The target is tRNA (adenine(22)-N(1))-methyltransferase.

Target sequence: MKAKISKRLKLVASFLSTGAKFADIGSDHAYLPCYVCQKDPTATAVAGEVNVGPFQRAIETVKAYGLEQQIDVRLGNGLEVFEAEEVNQLVIAGMGGSLIHDILESGKTKLTSVEQIIAQPNVDARAVRKWMIHHGFTITDEDIIEENRHCYEIINAKRLDTPDNKQLDEKDLLFGPILLRSKPPAFYKKWNEEARKLEYVLQQLKQAKQVDQKKYEQFTKEWRWMKEVLSNEAGTYYS

Starting nanobody, numbered sequentially along its chain: EVQLVESGGGVVQPGGSLRLSCVASRIIVSKVTMAWYRQTPGNQRDWLATIARFGSIKYADSVKGRFTVSRDNAKNTVYLQMNSLRPEDTALYYCRDVFFDYWGQGTLVTVSS

Computed backbone of the complex, before any changes:
């Protein structure tokens, strides 16, 4: 029986080490753990589910693939589903960035043995990047993929033996320090769409009688950053 | 459009060595998990070795110590160095992008006395 998972989750899987001991937080019926463990007999996973229905469905899925010896399905909120020392990698995908931030913050004492976090925020990746760099993780890789007209960012962060002390500025946090260098097609698609949305917001704020000037100035600055990042600057690129 | 092309197979005597190559196009081998498999007639493909995105490596017990996986990012190529070859290593050898499930066509290795 072959599991079908999205391209987005296949890309998330590609960030895992061979033989990973990982937790998948808010696993979608344990499909990602099953996909990984079916292809890597040396990997083990904790599949976390917050609700009983998805929890029971995940157990059924693991059993249907015959992966009970590699995958432990657990009911719990966020990082409550594992103890420190149980896993060395964490997957947290398919959520808003503020929720990912809150899950990581509330469970941060569980992360002492976690060497690598693979996050896929649906929105507000900046919040996740901020949390990572303030809690001993270095962003070592990023990717972005278009699937079904949506662009999904993946942020990989590692706990390094020799920490990289490079400061990330606000543009790095907004756009992704690795994505800013690579700028794949999905990056342009995402940020063109975000710029268009922000233009609409700026127009609405300008029409309001009592506009919050601080918010307007902040959004204008971010919109300007988006236009800069999207331009093929003179001096380097044939397009 | 992704293509994986194996080469380096051939006929070799027991105890000999071969190096297999897998040249990739339309993917970057350092950004994916690559693996080597082999297949004998009438059997499923057996996993041999994996090299992950960040360089972690695992081997099947049957080849550990005799086979070495590596990659050359400049050539976008994954290698399988096979030493101390035995007749039971005779098989069709495949490389694979594990999670996107792309396979090469295979290269035949024959170990005969």
């Amino acid at each position: 029986m072959k599991a079908k998972i999205s391209k987005r989750l296949k890309l998330v899987a590609s960030f895992l080490s061979t033989g990973a001991k990982f937790a998948d937080i808010g696993s979608d019926h344990a499909y990602l753990p099953c996909y990984v463990c079916q292809k890597d007999p040396t990997a083990t996973a904790v599949a976390g589910e917050v609700n009983v229905g998805p929890f029971q469905r995940a157990i059924e899925t693991v059993k249907a693939y015959g992966l009970e010896q590699q995958i432990d399905v657990r009911l719990g909120n966020g990082l409550e589903v594992f103890e420190a020392e149980e896993v060395n990698q964490l997957v947290i995908a398919g959520m808003g960035g503020s929720l990912i931030h809150d899950i990581l913050e509330s469970g941060k004492t569980k992360l002492t043995s976690v060497e690598q976090i693979i996050a896929q925020p649906n929105v507000d990746a900046r919040a996740v990047r901020k949390w990572m760099i303030h809690h001993g993780f270095t962003i070592t890789d990023e990717d972005i993929i278009e699937e079904n007209r949506h662009c999904y960012e993946i942020i990989n962060a590692k706990r390094l033996d020799t920490p990289d002390n490079k400061q990330l500025d606000e543009k790095d946090l907004l756009f992704g320090p690795i994505l800013l260098r690579s700028k794949p097609p999905a990056f342009y698609k995402k940020w063109n769409e975000e710029a268009r949305k922000l233009e609409y917001v700026l127009q609405q704020l300008k029409q309001a009688k009592q506009v919050d000037q601080k918010k307007y100035e902040q959004f204008t600055k971010e919109w300007r950053w988006m236009k800069e990042v999207l331009s093929n600057e003179a001096g380097t690129y044939y397009s | 459009e992704v293509q994986l092309v194996e080469s380096g197979g051939g006929v070799v005597q027991p105890g000999g060595s071969l190096r297999l190559s897998c040249v990739a196009s339309r993917i970057i081998v350092s950004k994916v998990t690559m693996a080597w498999y082999r297949q004998t007639p009438g059997n499923q493909r057996d996993w041999l070795a994996t090299i992950a995105r960040f360089g972690s490596i695992k081997y099947a017990d049957s080849v550990k110590g005799r086979f070495t996986v590596s990659r050359d990012n400049a050539k976008n190529t994954v290698y399988l160095q096979m030493n101390s070859l035995r007749p039971e290593d005779t098989a069709l050898y495949y490389c694979r992008d594990v999670f996107f499930d792309y396979w090469g066509q295979g290269t035949l290795v024959t170990v005969s006395s």

All structures and binding effects described here were predicted by computation, not measured in a laboratory.

## Variant 1: positions 96 and 100

In the binder's CDR3, arginine 96 was changed to leucine and phenylalanine 100 to asparagine. Arg96 had sat near the like-charged target Lys39, while Phe100 had packed against target Lys10 and Leu11. The variant came out far behind the starting design, the first reference, in the prediction. It could not be placed reliably on the target. Losing the ring's hydrophobic packing may have outweighed any relief of charge repulsion.

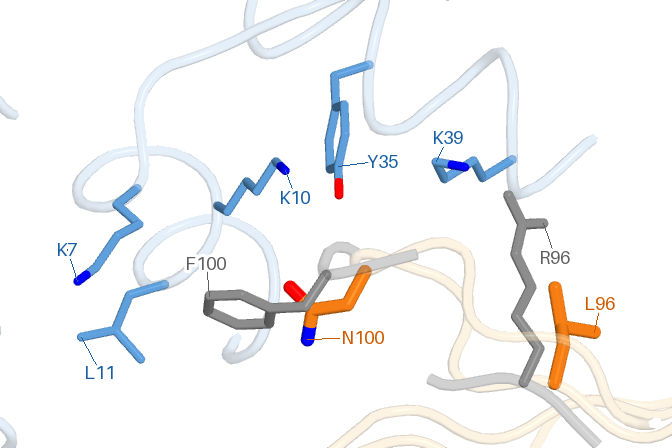
Arginine 96 to leucine and phenylalanine 100 to asparagine near target Lys10, Leu11 and Lys39, with old side chains gray, new ones orange and target residues blue. Dashes in these pictures mark polar contacts in a single prediction; only those that persist from model to model count as bonds in the text.

## Variant 2: positions 100 and 101

Phenylalanine 100 to aspartate was paired with aspartate 101 to asparagine, replacing the ring on target Lys10 and Leu11 and a salt bridge partner of target Lys2. The pair was predicted to impair binding severely, and no dependable complex emerged. Aspartate might seem suited to nearby lysines, but it probably could not replace packing against nonpolar carbon.

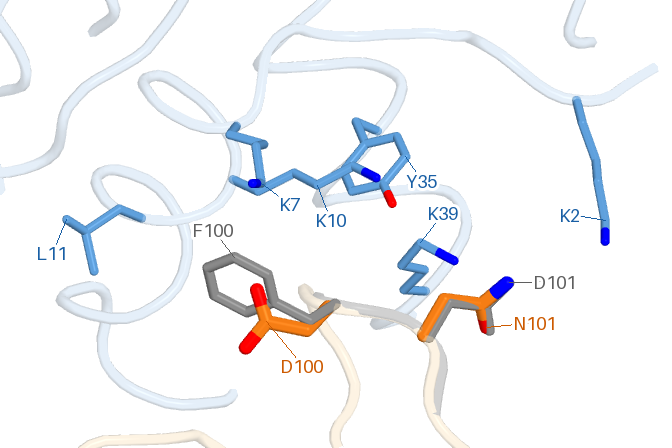
Phenylalanine 100 to aspartate and aspartate 101 to asparagine, overlaid on the reference pose near target Lys2, Lys10 and Leu11.

## Variant 3: positions 32 and 54

The mutations were valine 32 to serine in CDR1 and phenylalanine 54 to leucine in CDR2. Val32 had made no consistent contact, whereas Phe54 had touched target Phe15, Asp141, Asn156 and Lys158. This variant was predicted to bind much more tightly and became the reference.

Leu54 kept only the contacts with target Phe15 and Asp141. Binder Arg53 gained a salt bridge to target Asp143 and traded its hydrogen bond to the target Ser14 side chain for packing. Binder Thr33 formed a hydrogen bond to that serine's backbone, while binder Ala52 left target Ser17. The smaller leucine may have let the loop settle better, although neither mutation was tested alone.

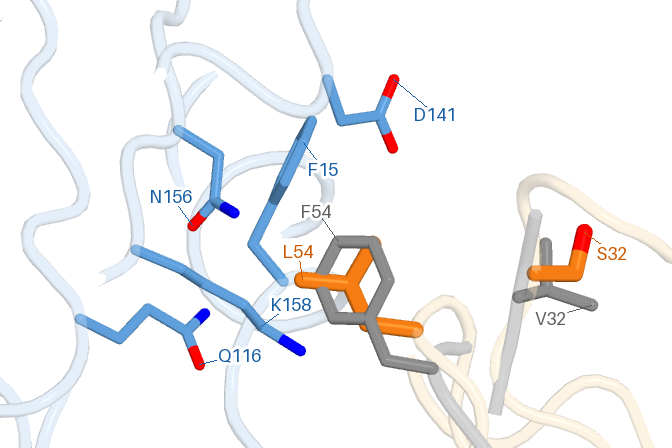
Valine 32 to serine and phenylalanine 54 to leucine, with target Phe15, Asp141, Asn156 and Lys158.

## Variant 4: positions 53 and 96

Arginine 53 to tyrosine came with arginine 96 to glutamate. Arg53 had packed against target Ser14 and Phe15 and formed salt bridges with Asp141 and Asp143; Arg96 had been near target Lys39. By the model, the variant was far less likely to bind, and its placement was uncertain. Tyrosine cannot form those salt bridges, a loss that an acid near Lys39 apparently did not offset.

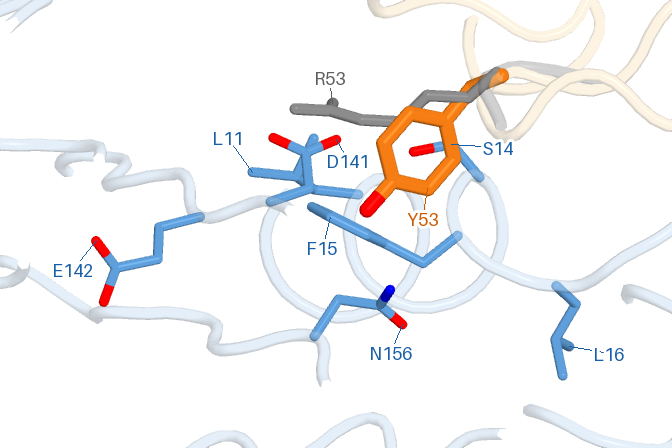
Arginine 53 to tyrosine, overlaid on the reference pose near target Ser14, Phe15 and Asp141.

## Variant 5: positions 28 and 100

Isoleucine 28, a CDR1 residue touching target Tyr238, was changed to aspartate, and phenylalanine 100, on target Lys10 and Leu11, to histidine. The result was expected to be a much weaker binder. With no trustworthy pose the cause was unclear, though histidine's ring may have been too polar for this patch.

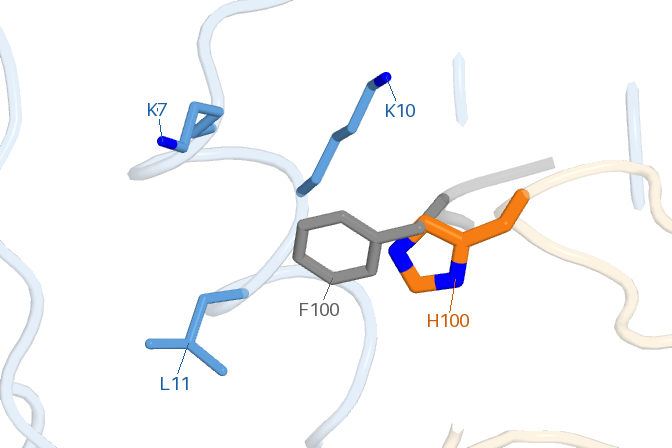
Phenylalanine 100 to histidine beside target Lys7, Lys10 and Leu11.

## Variant 6: positions 28 and 99

Isoleucine 28 to leucine was combined with phenylalanine 99 to tyrosine. Ile28 had touched target Tyr238. Phe99 had lain against target Ala13, Ser14, Tyr35, Val36 and Lys39, with a backbone hydrogen bond to Tyr35. The variant came out ahead in the prediction, and both mutations were carried into the new reference.

Tyr99 retained all of the phenylalanine's contacts, Leu28 had no stable partner, and binder Val98 lost a backbone hydrogen bond to target Lys39. The site appeared to accommodate the added hydroxyl, but these contacts did not explain the gain.

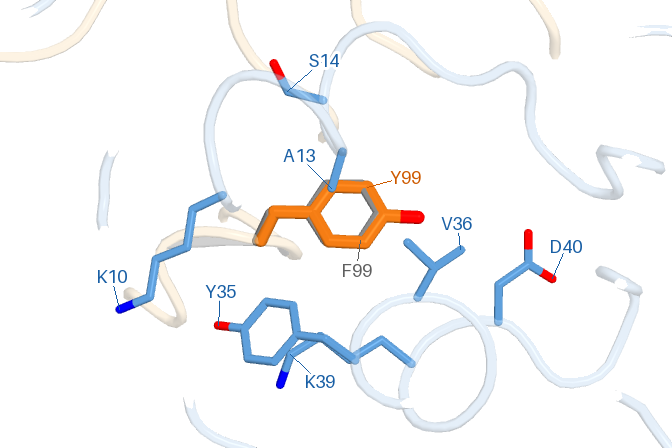
Phenylalanine 99 to tyrosine among target Ala13, Ser14, Tyr35, Val36 and Lys39.

## Variant 7: positions 54 and 56

Leucine 54 was returned to phenylalanine, and serine 56 changed to leucine. Leu54 had rested on target Phe15 and Asp141, while Ser56 had touched target Ser17 and hydrogen-bonded to the Thr18 backbone. Together, the mutations were predicted to impair binding greatly.

Phe54 regained target Asn156 and Lys158, and Leu56 touched Thr18 without the hydrogen bond. Binder Thr50 and Lys58 lost contact with target Thr18 and Thr42, respectively. Replacing a small hydroxyl side chain with a bulky one may have lifted this edge of CDR2, though the restored ring could also have contributed.

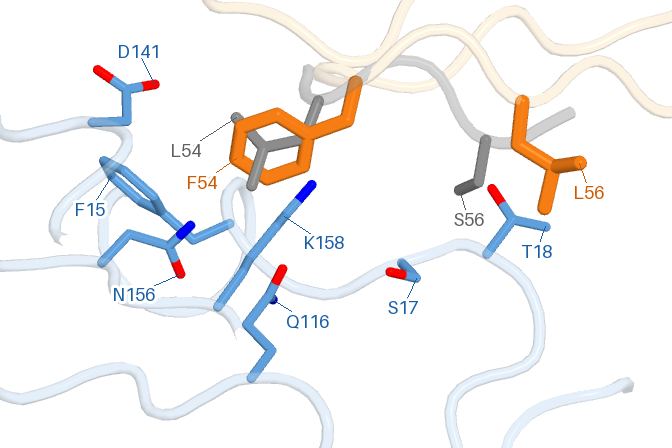
Leucine 54 to phenylalanine and serine 56 to leucine near target Phe15, Ser17, Thr18 and Asp141.

## Variant 8: positions 28 and 100

Leucine 28, which had no regular contact, was changed to lysine, and phenylalanine 100, against target Lys10 and Leu11, to glutamine. The variant was predicted to bind far more weakly. Lys28 found no partner, Gln100 only grazed the ring's former site, and binder Arg53 lost its salt bridge to target Asp141. Poor packing by the polar glutamine was a likely cause.

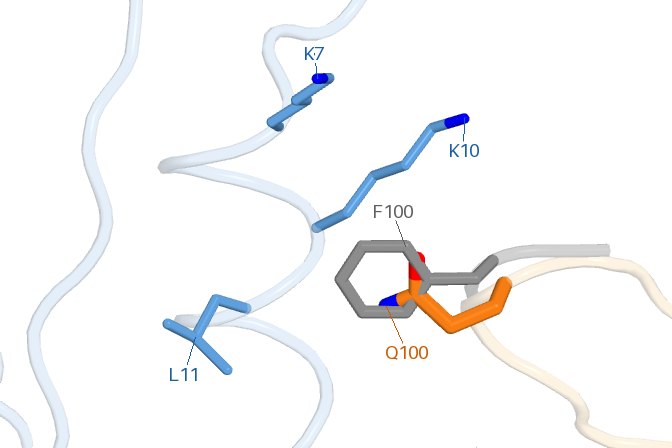
Phenylalanine 100 to glutamine beside target Lys7, Lys10 and Leu11.

## Variant 9: positions 54 and 100

Leucine 54 to glutamate accompanied phenylalanine 100 to methionine. The leucine had touched target Phe15 and Asp141, and the phenylalanine target Lys10 and Leu11. Predicted binding was about level with the reference, which was retained.

Glu54 instead made a hydrogen bond to target Ser17 and a salt bridge to Lys158, while Met100 preserved the packing on Lys10 and Leu11. New polar contacts may have compensated at position 54, and nonpolar bulk may have mattered more than aromaticity at 100.

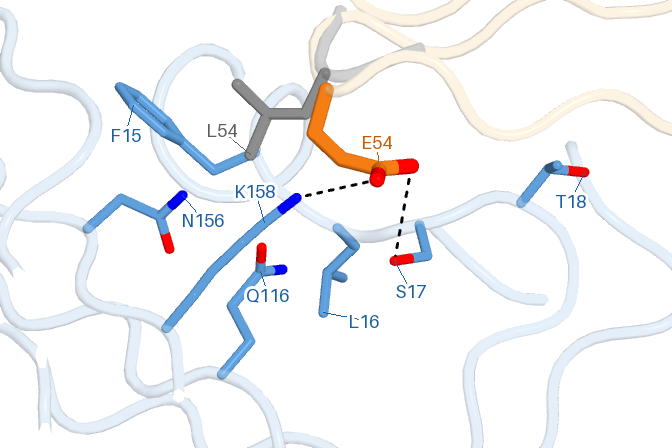
Leucine 54 to glutamate near target Phe15, Ser17 and Lys158.

## Variant 10: positions 56 and 99

The mutations were serine 56 to tryptophan and tyrosine 99 to leucine. Ser56 had bonded to the target Thr18 backbone, and Tyr99 had contacted the target's helical residues Ala13, Ser14, Tyr35, Val36 and Lys39. This variant fell far behind in the prediction, with no credible docking arrangement. Tryptophan may have been too large, and leucine a poor substitute for a broad, flat ring.

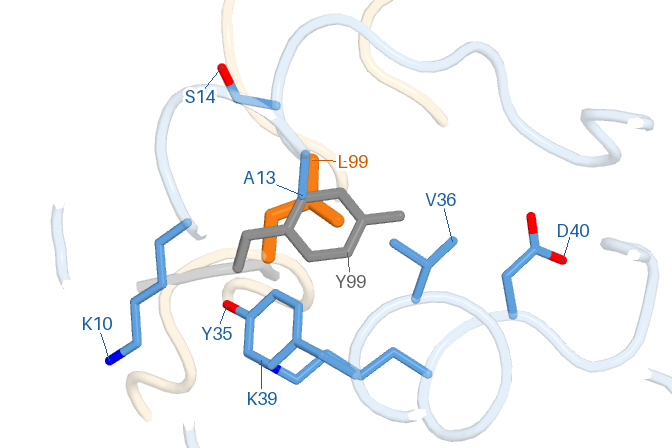
Tyrosine 99 to leucine among target Ala13, Ser14, Tyr35, Val36 and Lys39.

## Variant 11: positions 26 and 56

Arginine 26 in CDR1 and serine 56 were both changed to leucine. Arg26 had lacked a steady contact; Ser56 had engaged target Ser17 and Thr18. A much weaker binder was expected from the model.

Leu26 remained unengaged, and Leu56 touched Thr18 without hydrogen bonding. Binder Thr50 and Lys58 lost the same contacts as in variant 7, pointing to the shared mutation at 56 as the probable cause.

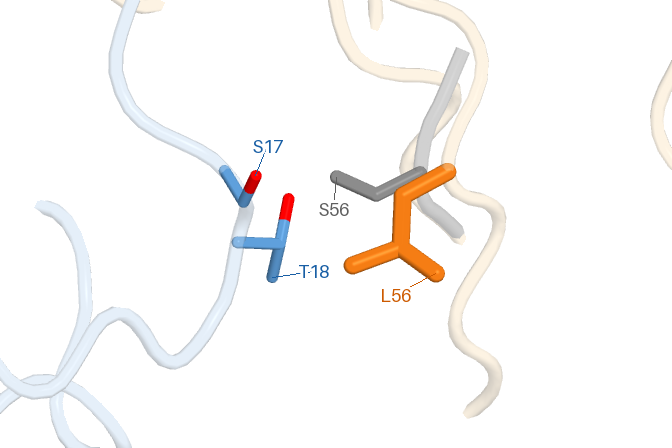
Serine 56 to leucine beside target Ser17 and Thr18.

## Variant 12: positions 54 and 99

Leucine 54, on target Phe15 and Asp141, was changed to glutamate, and tyrosine 99, at the target patch around Ala13 and Tyr35, to aspartate. The model made this variant far less likely to bind and gave no reliable complex. Since Glu54 had been tolerated in variant 9, suspicion fell on the short, charged aspartate in a largely nonpolar site.

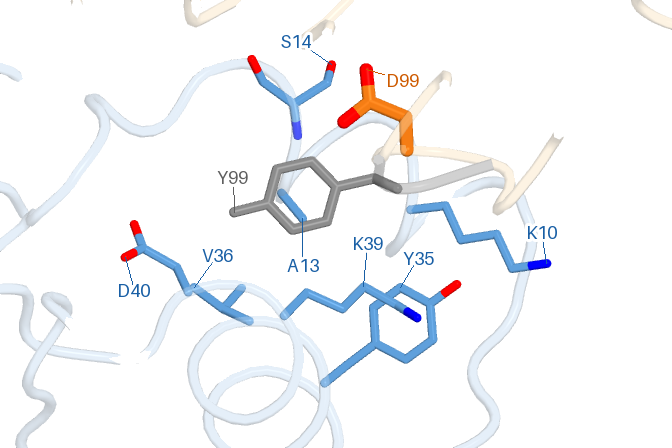
Tyrosine 99 to aspartate, overlaid on the reference pose near target Ala13, Tyr35, Val36 and Lys39.

## Variant 13: positions 54 and 99

Leucine 54 to glutamine and tyrosine 99 to isoleucine replaced the same residues, which had faced target Phe15 and the Tyr35 patch, respectively. The variant was predicted to bind much more weakly, and its contacts could not be established. Isoleucine is hydrophobic but branched, so ring shape may have mattered at 99, although the glutamine's effect was not separated.

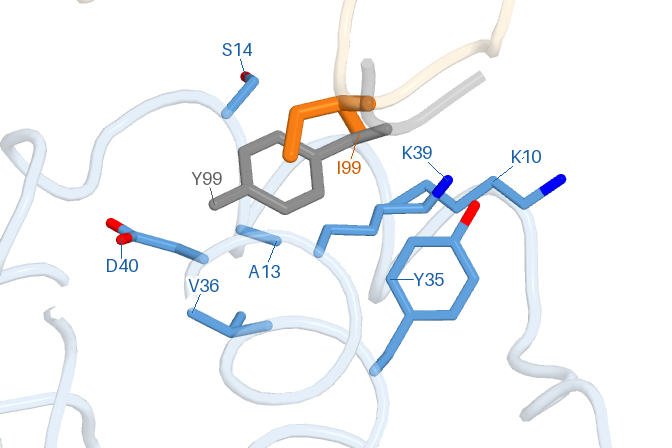
Tyrosine 99 to isoleucine among target Ala13, Ser14, Tyr35 and Val36.

## Variant 14: positions 98 and 100

Valine 98 to glutamate was paired with phenylalanine 100 to aspartate. Val98 had leaned on target Lys39, and Phe100 on target Lys10 and Leu11. The prediction put the variant far behind, without a convincing pose. These lysines seemed more useful as packing surfaces than as partners for acids.

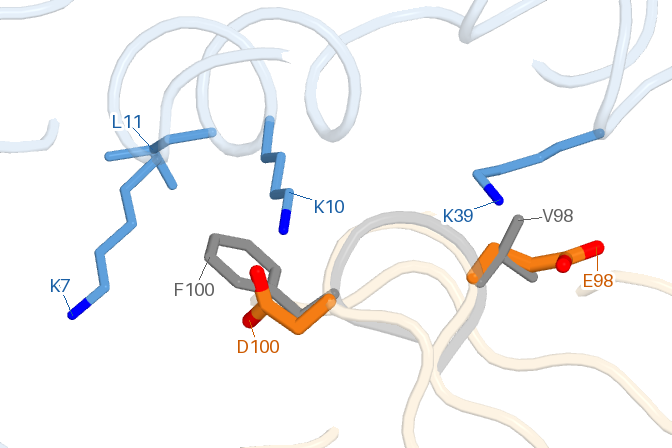
Valine 98 to glutamate and phenylalanine 100 to aspartate, overlaid on the reference pose near target Lys10, Leu11 and Lys39.

## Variant 15: positions 52 and 54

Alanine 52 to threonine came with leucine 54 to isoleucine. Ala52 had only brushed target Leu16 and Thr18, while Leu54 had packed against target Phe15 and Asp141. The pair was predicted to impair binding. Thr52 touched target Ser17 and Thr18, and Ile54 exchanged its former partners for Ser17. Branching close to the backbone, present in both new residues, may have shifted the loop's fit.

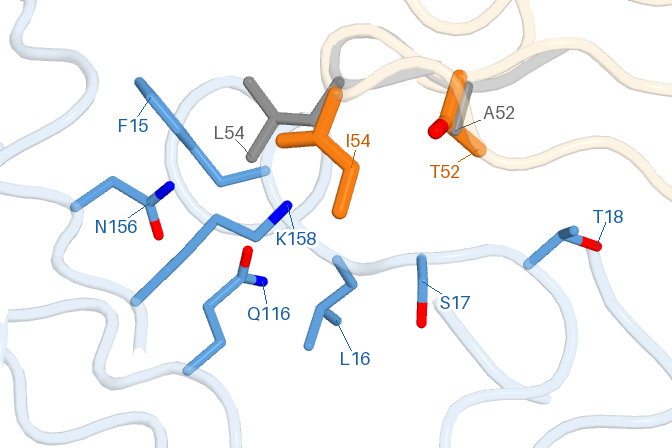
Alanine 52 to threonine and leucine 54 to isoleucine near target Phe15, Ser17 and Thr18.

## The final design and what the predictions favored

Variant 6 was the best design and was predicted to bind far more tightly than the start. It carried isoleucine 28 to leucine, valine 32 to serine, phenylalanine 54 to leucine and phenylalanine 99 to tyrosine.

Final sequence: EVQLVESGGGVVQPGGSLRLSCVASRILVSKSTMAWYRQTPGNQRDWLATIARLGSIKYADSVKGRFTVSRDNAKNTVYLQMNSLRPEDTALYYCRDVYFDYWGQGTLVTVSS

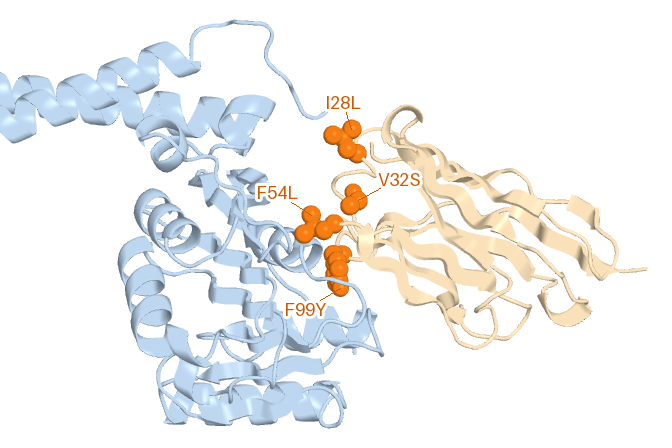
The whole final complex, with the target pale blue, the binder pale orange and side chains that differ from the start as orange spheres.

Because mutations came in pairs, preferences at single positions remained inferences. In binder CDR2, the predictions favored arginine at 53 for target Asp141 and Asp143, and a small hydrogen-bonding serine at 56 for the target Thr18 backbone. Position 54 suited leucine against target Phe15, with glutamate toward Lys158 a plausible alternative.

In CDR3, they favored an aromatic ring at 99 against target Ala13, Tyr35 and Val36, and phenylalanine or methionine at 100 against target Lys10 and Leu11. They argued against removing Arg53, adding bulk at 56, combining Thr52 with Ile54, losing the ring at 99, or placing polar or acidic residues at 100, despite the nearby lysines.